# A minibinder against a Priestia diguanylate cyclase/phosphodiesterase

A phenylalanine on a loop marked this site on a diguanylate cyclase/phosphodiesterase from Priestia. Beside it ran a helix bearing a tyrosine and several charged and polar side chains. The starting design, a 77-residue minibinder, faced both features with its second and third helices. All structures and effects on binding described here were computed, not measured in experiments.

Target sequence: MLSMKDGLTGLNNRRSLDKQLEIEWKYARKEKEPLSFLLFDIDYFKAYNDTYGHIQGDECLKEVANIAKSLVFDESAFVARYGGEEFGILLPRANQYEAIKMAEAIRQQVEQRAIIHQASDVFKCVTISVGIMTVVPSENIQLISIVHGADQALYEAKRTGRNRISVYSHHKEADSNV

Starting binder: SESPEALMKRIAERVVRAFKEAKTKEESKRLLNEGYMQLERILRERGVPEAEIRKQVANALVIFVKGLREVQAAKRQ

The two are predicted to dock like this:
Amino acid sequence: MLSMKDGLTGLNNRRSLDKQLEIEWKYARKEKEPLSFLLFDIDYFKAYNDTYGHIQGDECLKEVANIAKSLVFDESAFVARYGGEEFGILLPRANQYEAIKMAEAIRQQVEQRAIIHQASDVFKCVTISVGIMTVVPSENIQLISIVHGADQALYEAKRTGRNRISVYSHHKEADSNV
Amino acid sequence: SESPEALMKRIAERVVRAFKEAKTKEESKRLLNEGYMQLERILRERGVPEAEIRKQVANALVIFVKGLREVQAAKRQ
């Protein structure tokens, strides 16, 4: 039987998150409810590992995972390690407002842990950057767009200085429809 | 007048009390969100920048989650 959990962090793995996203997408589309996806990344994590070694990198990953898990209080939410230093959070029935509050709480708690990171260009501590996309799924919107939108927003957060949240703008989609 | 921190604490305390009385987790989430929206609206009416409003609401969330985890841990047994 394939594992549904990440062995290092104890979070859900990417496979289980992807399966849950398919389930929640169908439900949100049927019920015309919002669905939010947060994608976040540890800033300068490669440099962290280069500086402190992979054992300390693994401890950093576990600490960030624990913060995210501790702050996501809704049992219907799905917190996962999405990649090496990437984490995904699926928030069913959460609008953009709710997603921003959760993302900012996680970002602030990671920063407040003050984990020393001498090679960070943003701060001398470990920080995260967060991308958010919220949709009300419809037949005109493909499921993959929530992942791509969150990823584009994450890229924007990193590009504009890291240690921040970026929300995927619906202006492009709205402008396209006018 | 009431500081943003005092307002946040008062709203958080109201939400914690309502959470103790709530019958479902969905009801608890609704009450929490209503508290956030009230805090945000008041701060916005005072002209507080959006970034600072976001910070204050995040602080309120952290306080509430600490209390919620204690309650949820007891109920999972």

Each round changed the baseline, meaning the best design so far, and was compared with it. Changes always refer to binder residues.

## Helix 3 across the site

In round 1, V65→K sent computed binding far down. The valine, on helix 3, had rested against target L71 and F73, and the lysine variant could not be placed reliably on the target. A likely reason is the cost of stripping water from a charged group to fit it against nonpolar side chains. V65 was kept.

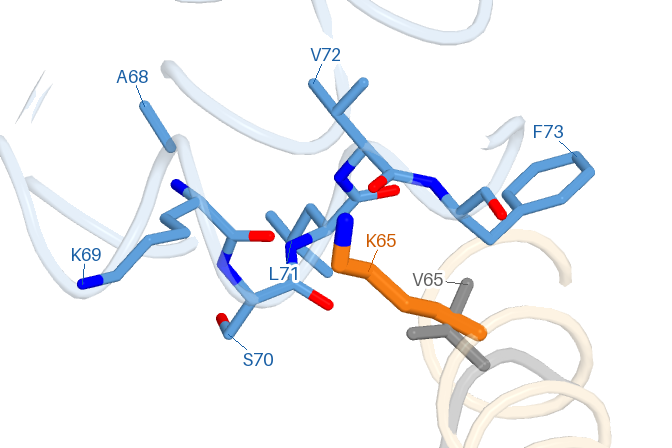
V65→K laid onto the earlier pose near target L71 and F73, with the old side chain gray, the new one orange and target residues blue. In every panel, a dashed line is a polar contact in that particular model; the discussion ignores those that don't recur across predictions.

Round 2, R54→E/V62→T, scored below the baseline. Binder R54 had lain against target E104, and V62 against target Q109, but the variant had no dependable pose. Glutamate may have been repelled by E104, or threonine may have made a packing surface too polar. Neither change was kept.

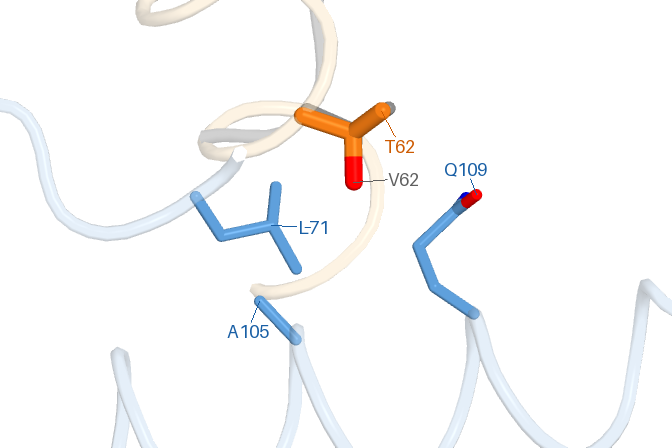
V62→T with target L71, A105 and Q109.

## Around target Y97 and K101

With E40→R/R54→P in round 3, predicted affinity fell steeply. Binder E40, on helix 2, had touched target Y97 and formed a salt bridge with target K101. Arginine would put like charges together there, while proline at 54 could distort helix 3. No trustworthy pose emerged to help weigh these explanations, and both changes were dropped.

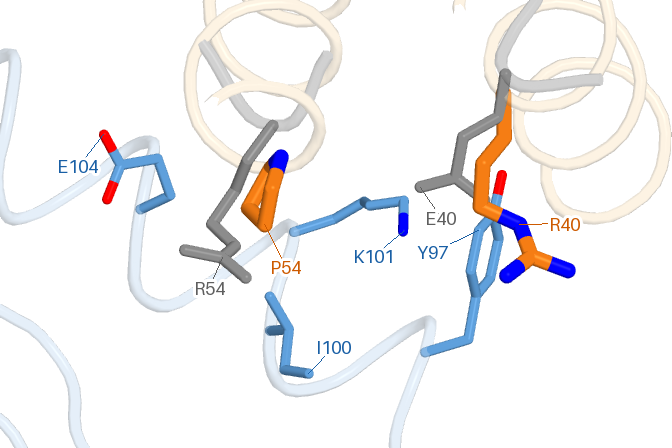
E40→R/R54→P laid onto the earlier pose, with target Y97, K101 and E104.

Round 4, E40→W/R76→Y, was predicted to destabilize the complex. Tryptophan could not replace the charge pairing with target K101, and binder R76 had made no lasting contact with the target. That makes position 40 the likelier cause, although the changes came together and the variant's placement was uncertain. The starting design remained the baseline.

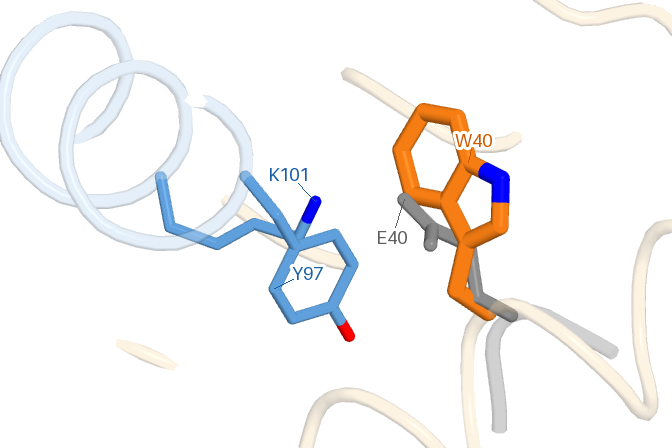
E40→W laid onto the earlier pose beside target Y97 and K101.

In round 5, Y36→F/N59→L scored far above the baseline and replaced it. Binder Y36 had leaned on target Y97 and K101, and phenylalanine, the same ring without a hydroxyl, stayed against Y97. On helix 3, N59 had only grazed target Q108, while leucine brushed Q108, Q109 and Q112. Elsewhere, binder F64 met target F73, and binder K25 lost its salt bridge to target E75.

Removing the hydroxyl may have made the ring easier to bury, and leucine favors a helix more than asparagine does. The contacts alone did not explain so large a gain or show which change supplied it.

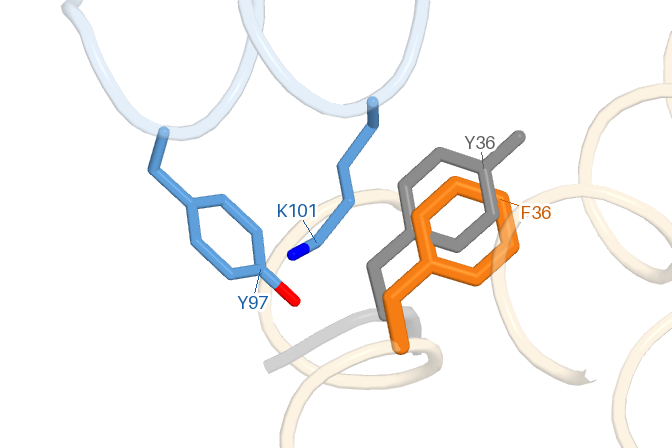
Y36→F with target Y97 and K101.

## Between the target's loop and helix

Predicted affinity rose with L61→Y in round 6. The leucine, on helix 3, had sat against target K101, M102 and A105. Tyrosine kept those neighbors, reached target L71 and F73, and hydrogen-bonded to the backbone of L71. Its ring apparently spanned the space between helix and loop, with a partner available for the polar tip. This single change was carried forward.

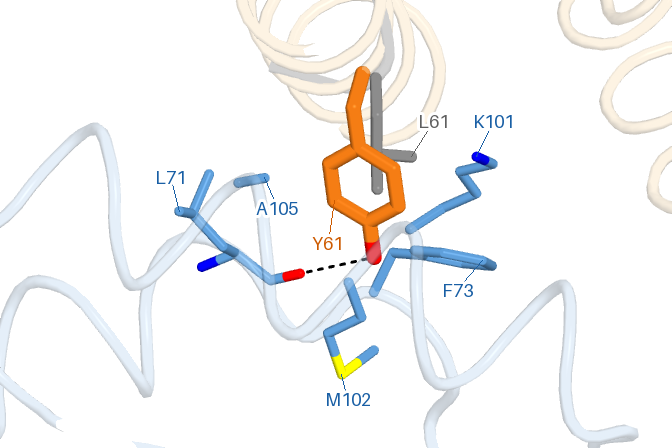
L61→Y among target L71, F73, K101, M102 and A105.

Round 7, L32→R/L68→Y, was expected to enhance affinity, and both changes entered the baseline. Binder L32 had by then no consistent target contact, and arginine only skimmed target F73. Tyrosine at 68 lay against F73, as leucine had. Binder K29 exchanged a salt bridge with target E98 for packing, and binder F36 lost a contact with target K101. These shifts gave no clear reason for the gain.

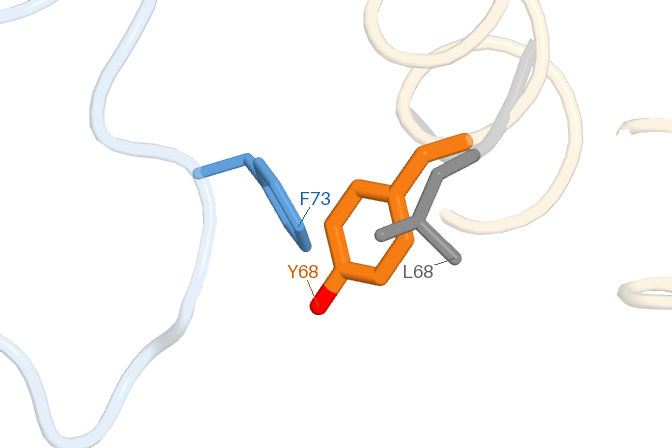
L68→Y beside target F73.

## The polar rim

Computed binding held about level with K29→N/R54→N in round 8. Binder K29 had hydrogen-bonded to the backbone of target R93 and touched E98, and asparagine retained a bond to R93. Binder R54 had contacted target E104 and made a backbone hydrogen bond with Q108, whereas N54 bonded to target K101 and Q108 and lay against E104 and A105. The binder also sat differently. New hydrogen bonds brought no net benefit here, and the baseline stood.

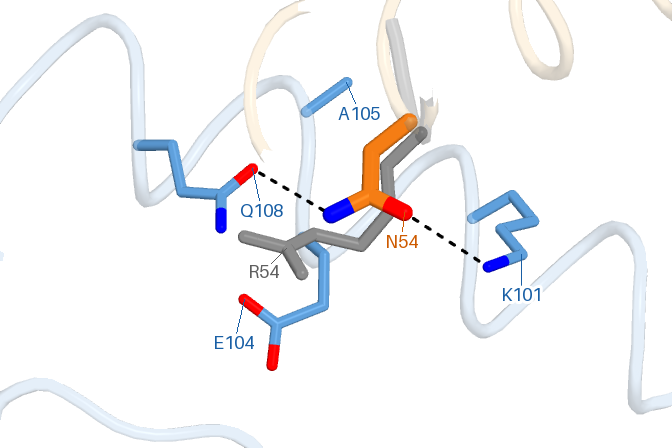
R54→N with the old binder laid onto the new pose, near target K101, E104, A105 and Q108.

Round 9, Q38→E, left predicted affinity essentially unchanged. Neither side chain at this helix 2 position engaged the target steadily, so the added charge presumably faced solvent. Q38 stayed.

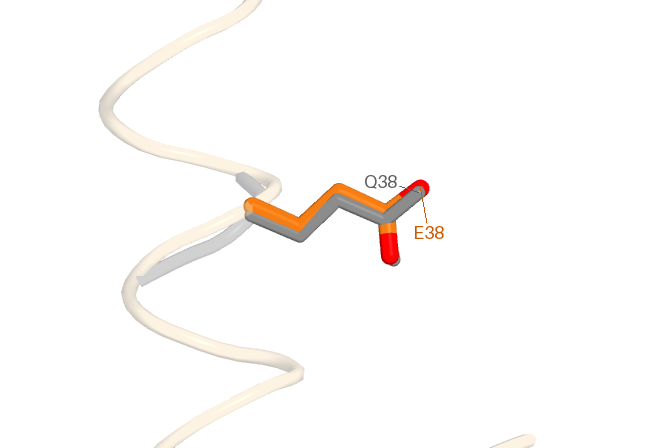
Q38→E, with no target residue close enough to be drawn.

## Along the target's F73 loop

In round 10, R69→K scored level with the baseline and was not adopted. The binder's arginine had hydrogen-bonded to the backbone of target K69 and S70 and touched F73. Lysine bonded to the backbone of S70 and rested against that residue. Backbone carbonyls can accept hydrogen bonds from either side chain, which may explain the tolerance.

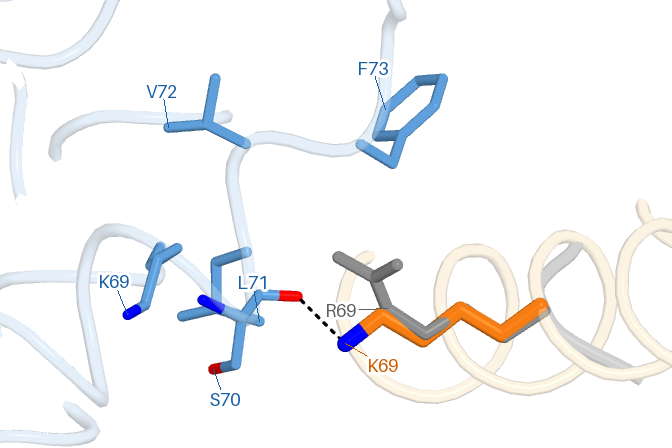
Binder R69→K beside target K69, S70 and F73.

Round 11, K29→H/Y68→Q, had little effect on computed binding. Histidine hydrogen-bonded to target E98 in place of the R93 backbone, and glutamine took over the tyrosine's contact with target F73. Smaller adjustments ran both ways: binder R32 settled against F73, for example, while binder N33 parted from target Y97. Gains and losses may have cancelled, and neither change was kept.

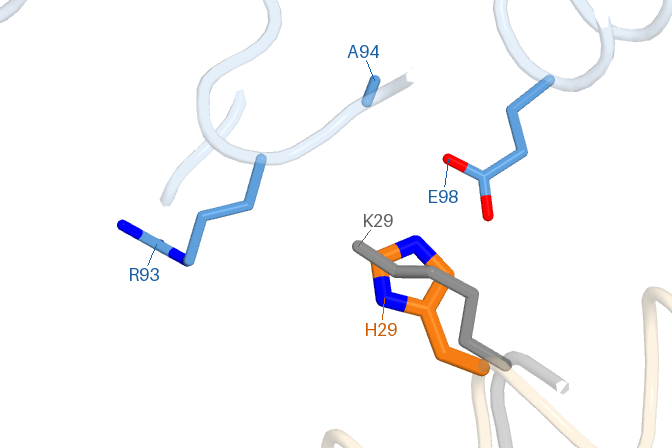
K29→H with target R93, A94 and E98.

Y68→V, in round 12, was expected neither to enhance nor to reduce affinity. Valine still reached target F73, and binder R69 gained a hydrogen bond to the backbone of target V72. Position 68 therefore seemed not to need an aromatic ring, although Y68 remained in the baseline.

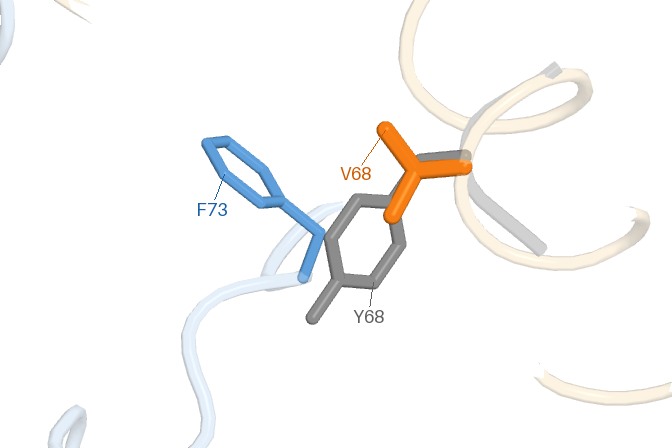
Y68→V next to target F73.

Round 13, F64→V, was predicted to stabilize the complex and became the baseline. Both side chains at this helix 3 position contacted target F73. With valine, binder K25 formed a salt bridge to target D74, binder R32 met F73 and binder R69 met target S70, while binder N33 lost contact with target Y97. The smaller side chain may have let its neighbors settle more closely around the loop.

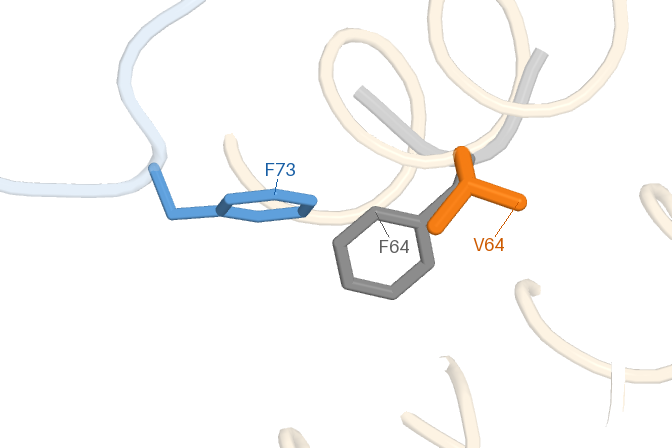
F64→V next to target F73.

Predicted affinity hardly moved with R69→Q in round 14. Arginine had bonded to the backbone of target K69 and V72 and lain against S70, while glutamine bonded to the backbone of S70 and V72. A neutral donor apparently served as well as a charged one. R69 was retained.

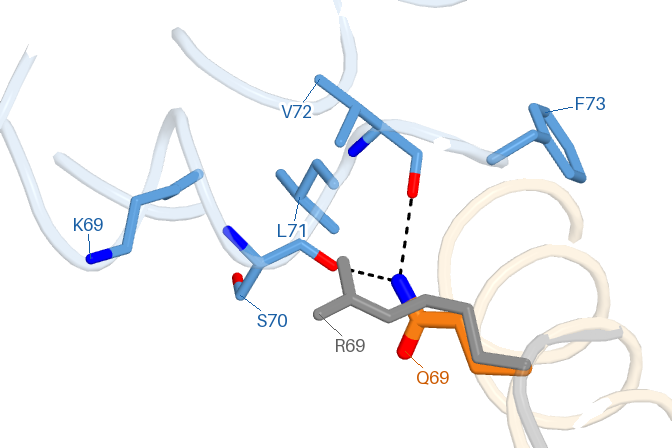
Binder R69→Q with target K69, S70 and V72.

In round 15, M37→S/R69→F brought computed binding down. Serine, on helix 2, preserved a backbone hydrogen bond with target Y97 but lost the methionine's packing against it. Phenylalanine touched target V72 and F73, but its ring could not reproduce the arginine's hydrogen bonds to the target backbone. Either loss could account for the decline, and both changes were discarded.

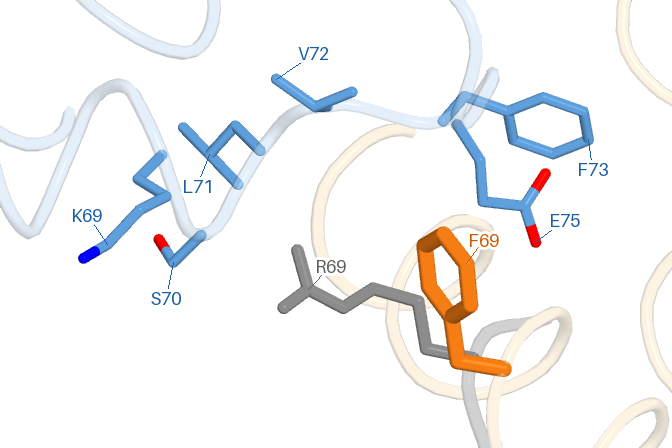
Binder R69→F with target K69, S70, V72 and F73.

## The target's helix face and the edges of the site

Round 16, K29→T/A58→I, was expected to reduce affinity. Threonine lost the bond to the backbone of target R93 and scarcely reached E98. Binder A58 had fitted against target E104, A105 and Q108, and isoleucine added K101, but backbone hydrogen bonds from binder M37 to target Y97 and from binder R54 to target Q108 disappeared. Extra bulk may have wedged the helices apart, though a cost from threonine could not be excluded. The baseline was unchanged.

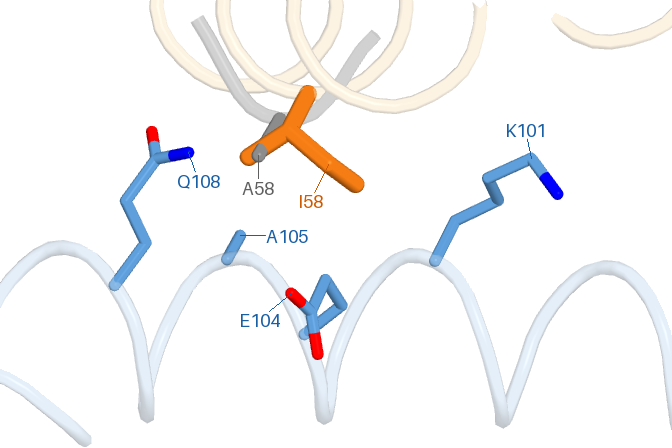
A58→I against target K101, E104, A105 and Q108.

Round 17 repeated R69→K, now alongside binder V64, and scored about even with the baseline. Lysine hydrogen-bonded to the backbone of target S70 and V72, where arginine had used target K69 and V72. This again suggested that the exact donor mattered little, and arginine stayed.

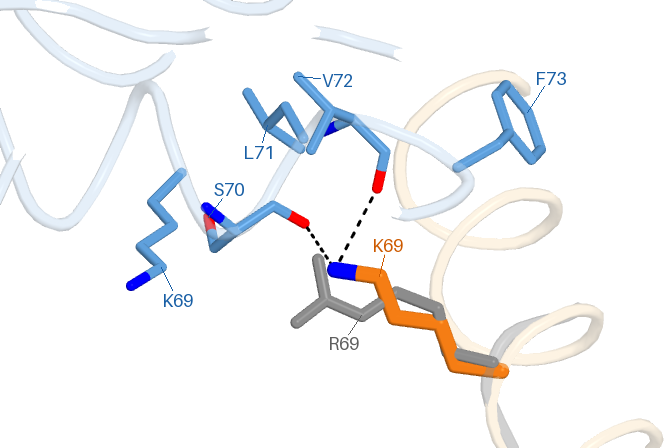
Binder R69→K near target K69, S70 and V72.

With R54→K in round 18, computed binding stayed much the same. Lysine lay against target E104, and the backbone hydrogen bond with target Q108 was no longer seen. One long, positive side chain seemed to substitute for another, and the change was not carried forward.

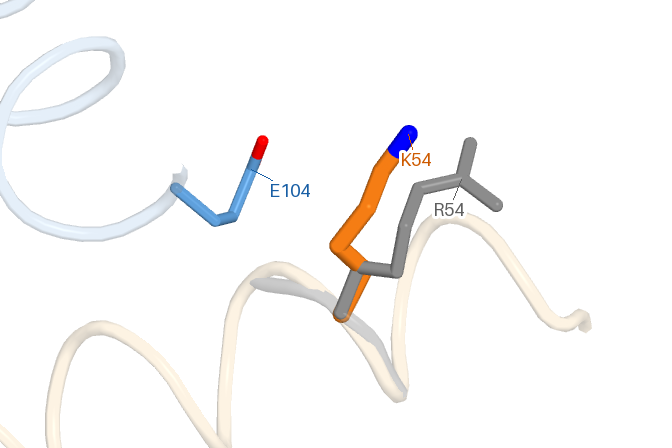
R54→K beside target E104.

## The whole interface

The best design came from round 13. It carried L32→R/Y36→F/N59→L/L61→Y/F64→V/L68→Y, scored far above the start and had a confidently predicted interface.

Final binder: SESPEALMKRIAERVVRAFKEAKTKEESKRLRNEGFMQLERILRERGVPEAEIRKQVALAYVIVVKGYREVQAAKRQ

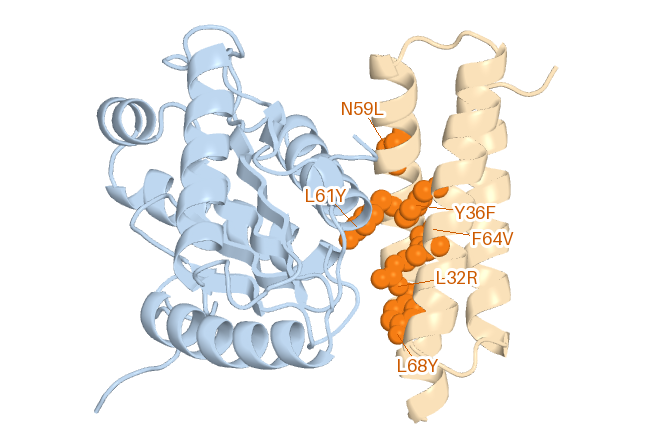
The final complex, with the target pale blue, the binder pale orange and side chains that differ from the start as orange spheres.

The predictions favored a binder that surrounded target F73 while lying close along the neighboring helix. The clearest preferences were tyrosine at binder position 61, spanning both features and bonding to the backbone of target L71, and valine over phenylalanine at 64. Binder V65 supplied nonpolar packing against target L71 and F73. Binder R32 and Y68 completed the surround and helped as a pair, though valine also served at 68.

Along the target helix, the favored design set F36 and M37 against target Y97, paired E40 with target K101, and kept the small A58. Binder F36 and L59 were supported only together. At the rim, position 69 accepted arginine, lysine or glutamine, all able to donate hydrogen bonds to the target backbone, and position 54 tolerated lysine or, in a paired change, asparagine.

The predictions argued most directly against lysine at binder position 65. Less certainly, because each came with another change, they disfavored losing the acid at 40, glutamate or proline at 54, bulk at 58, serine at 37, threonine at 29 or 62, and a side chain unable to donate a hydrogen bond at 69.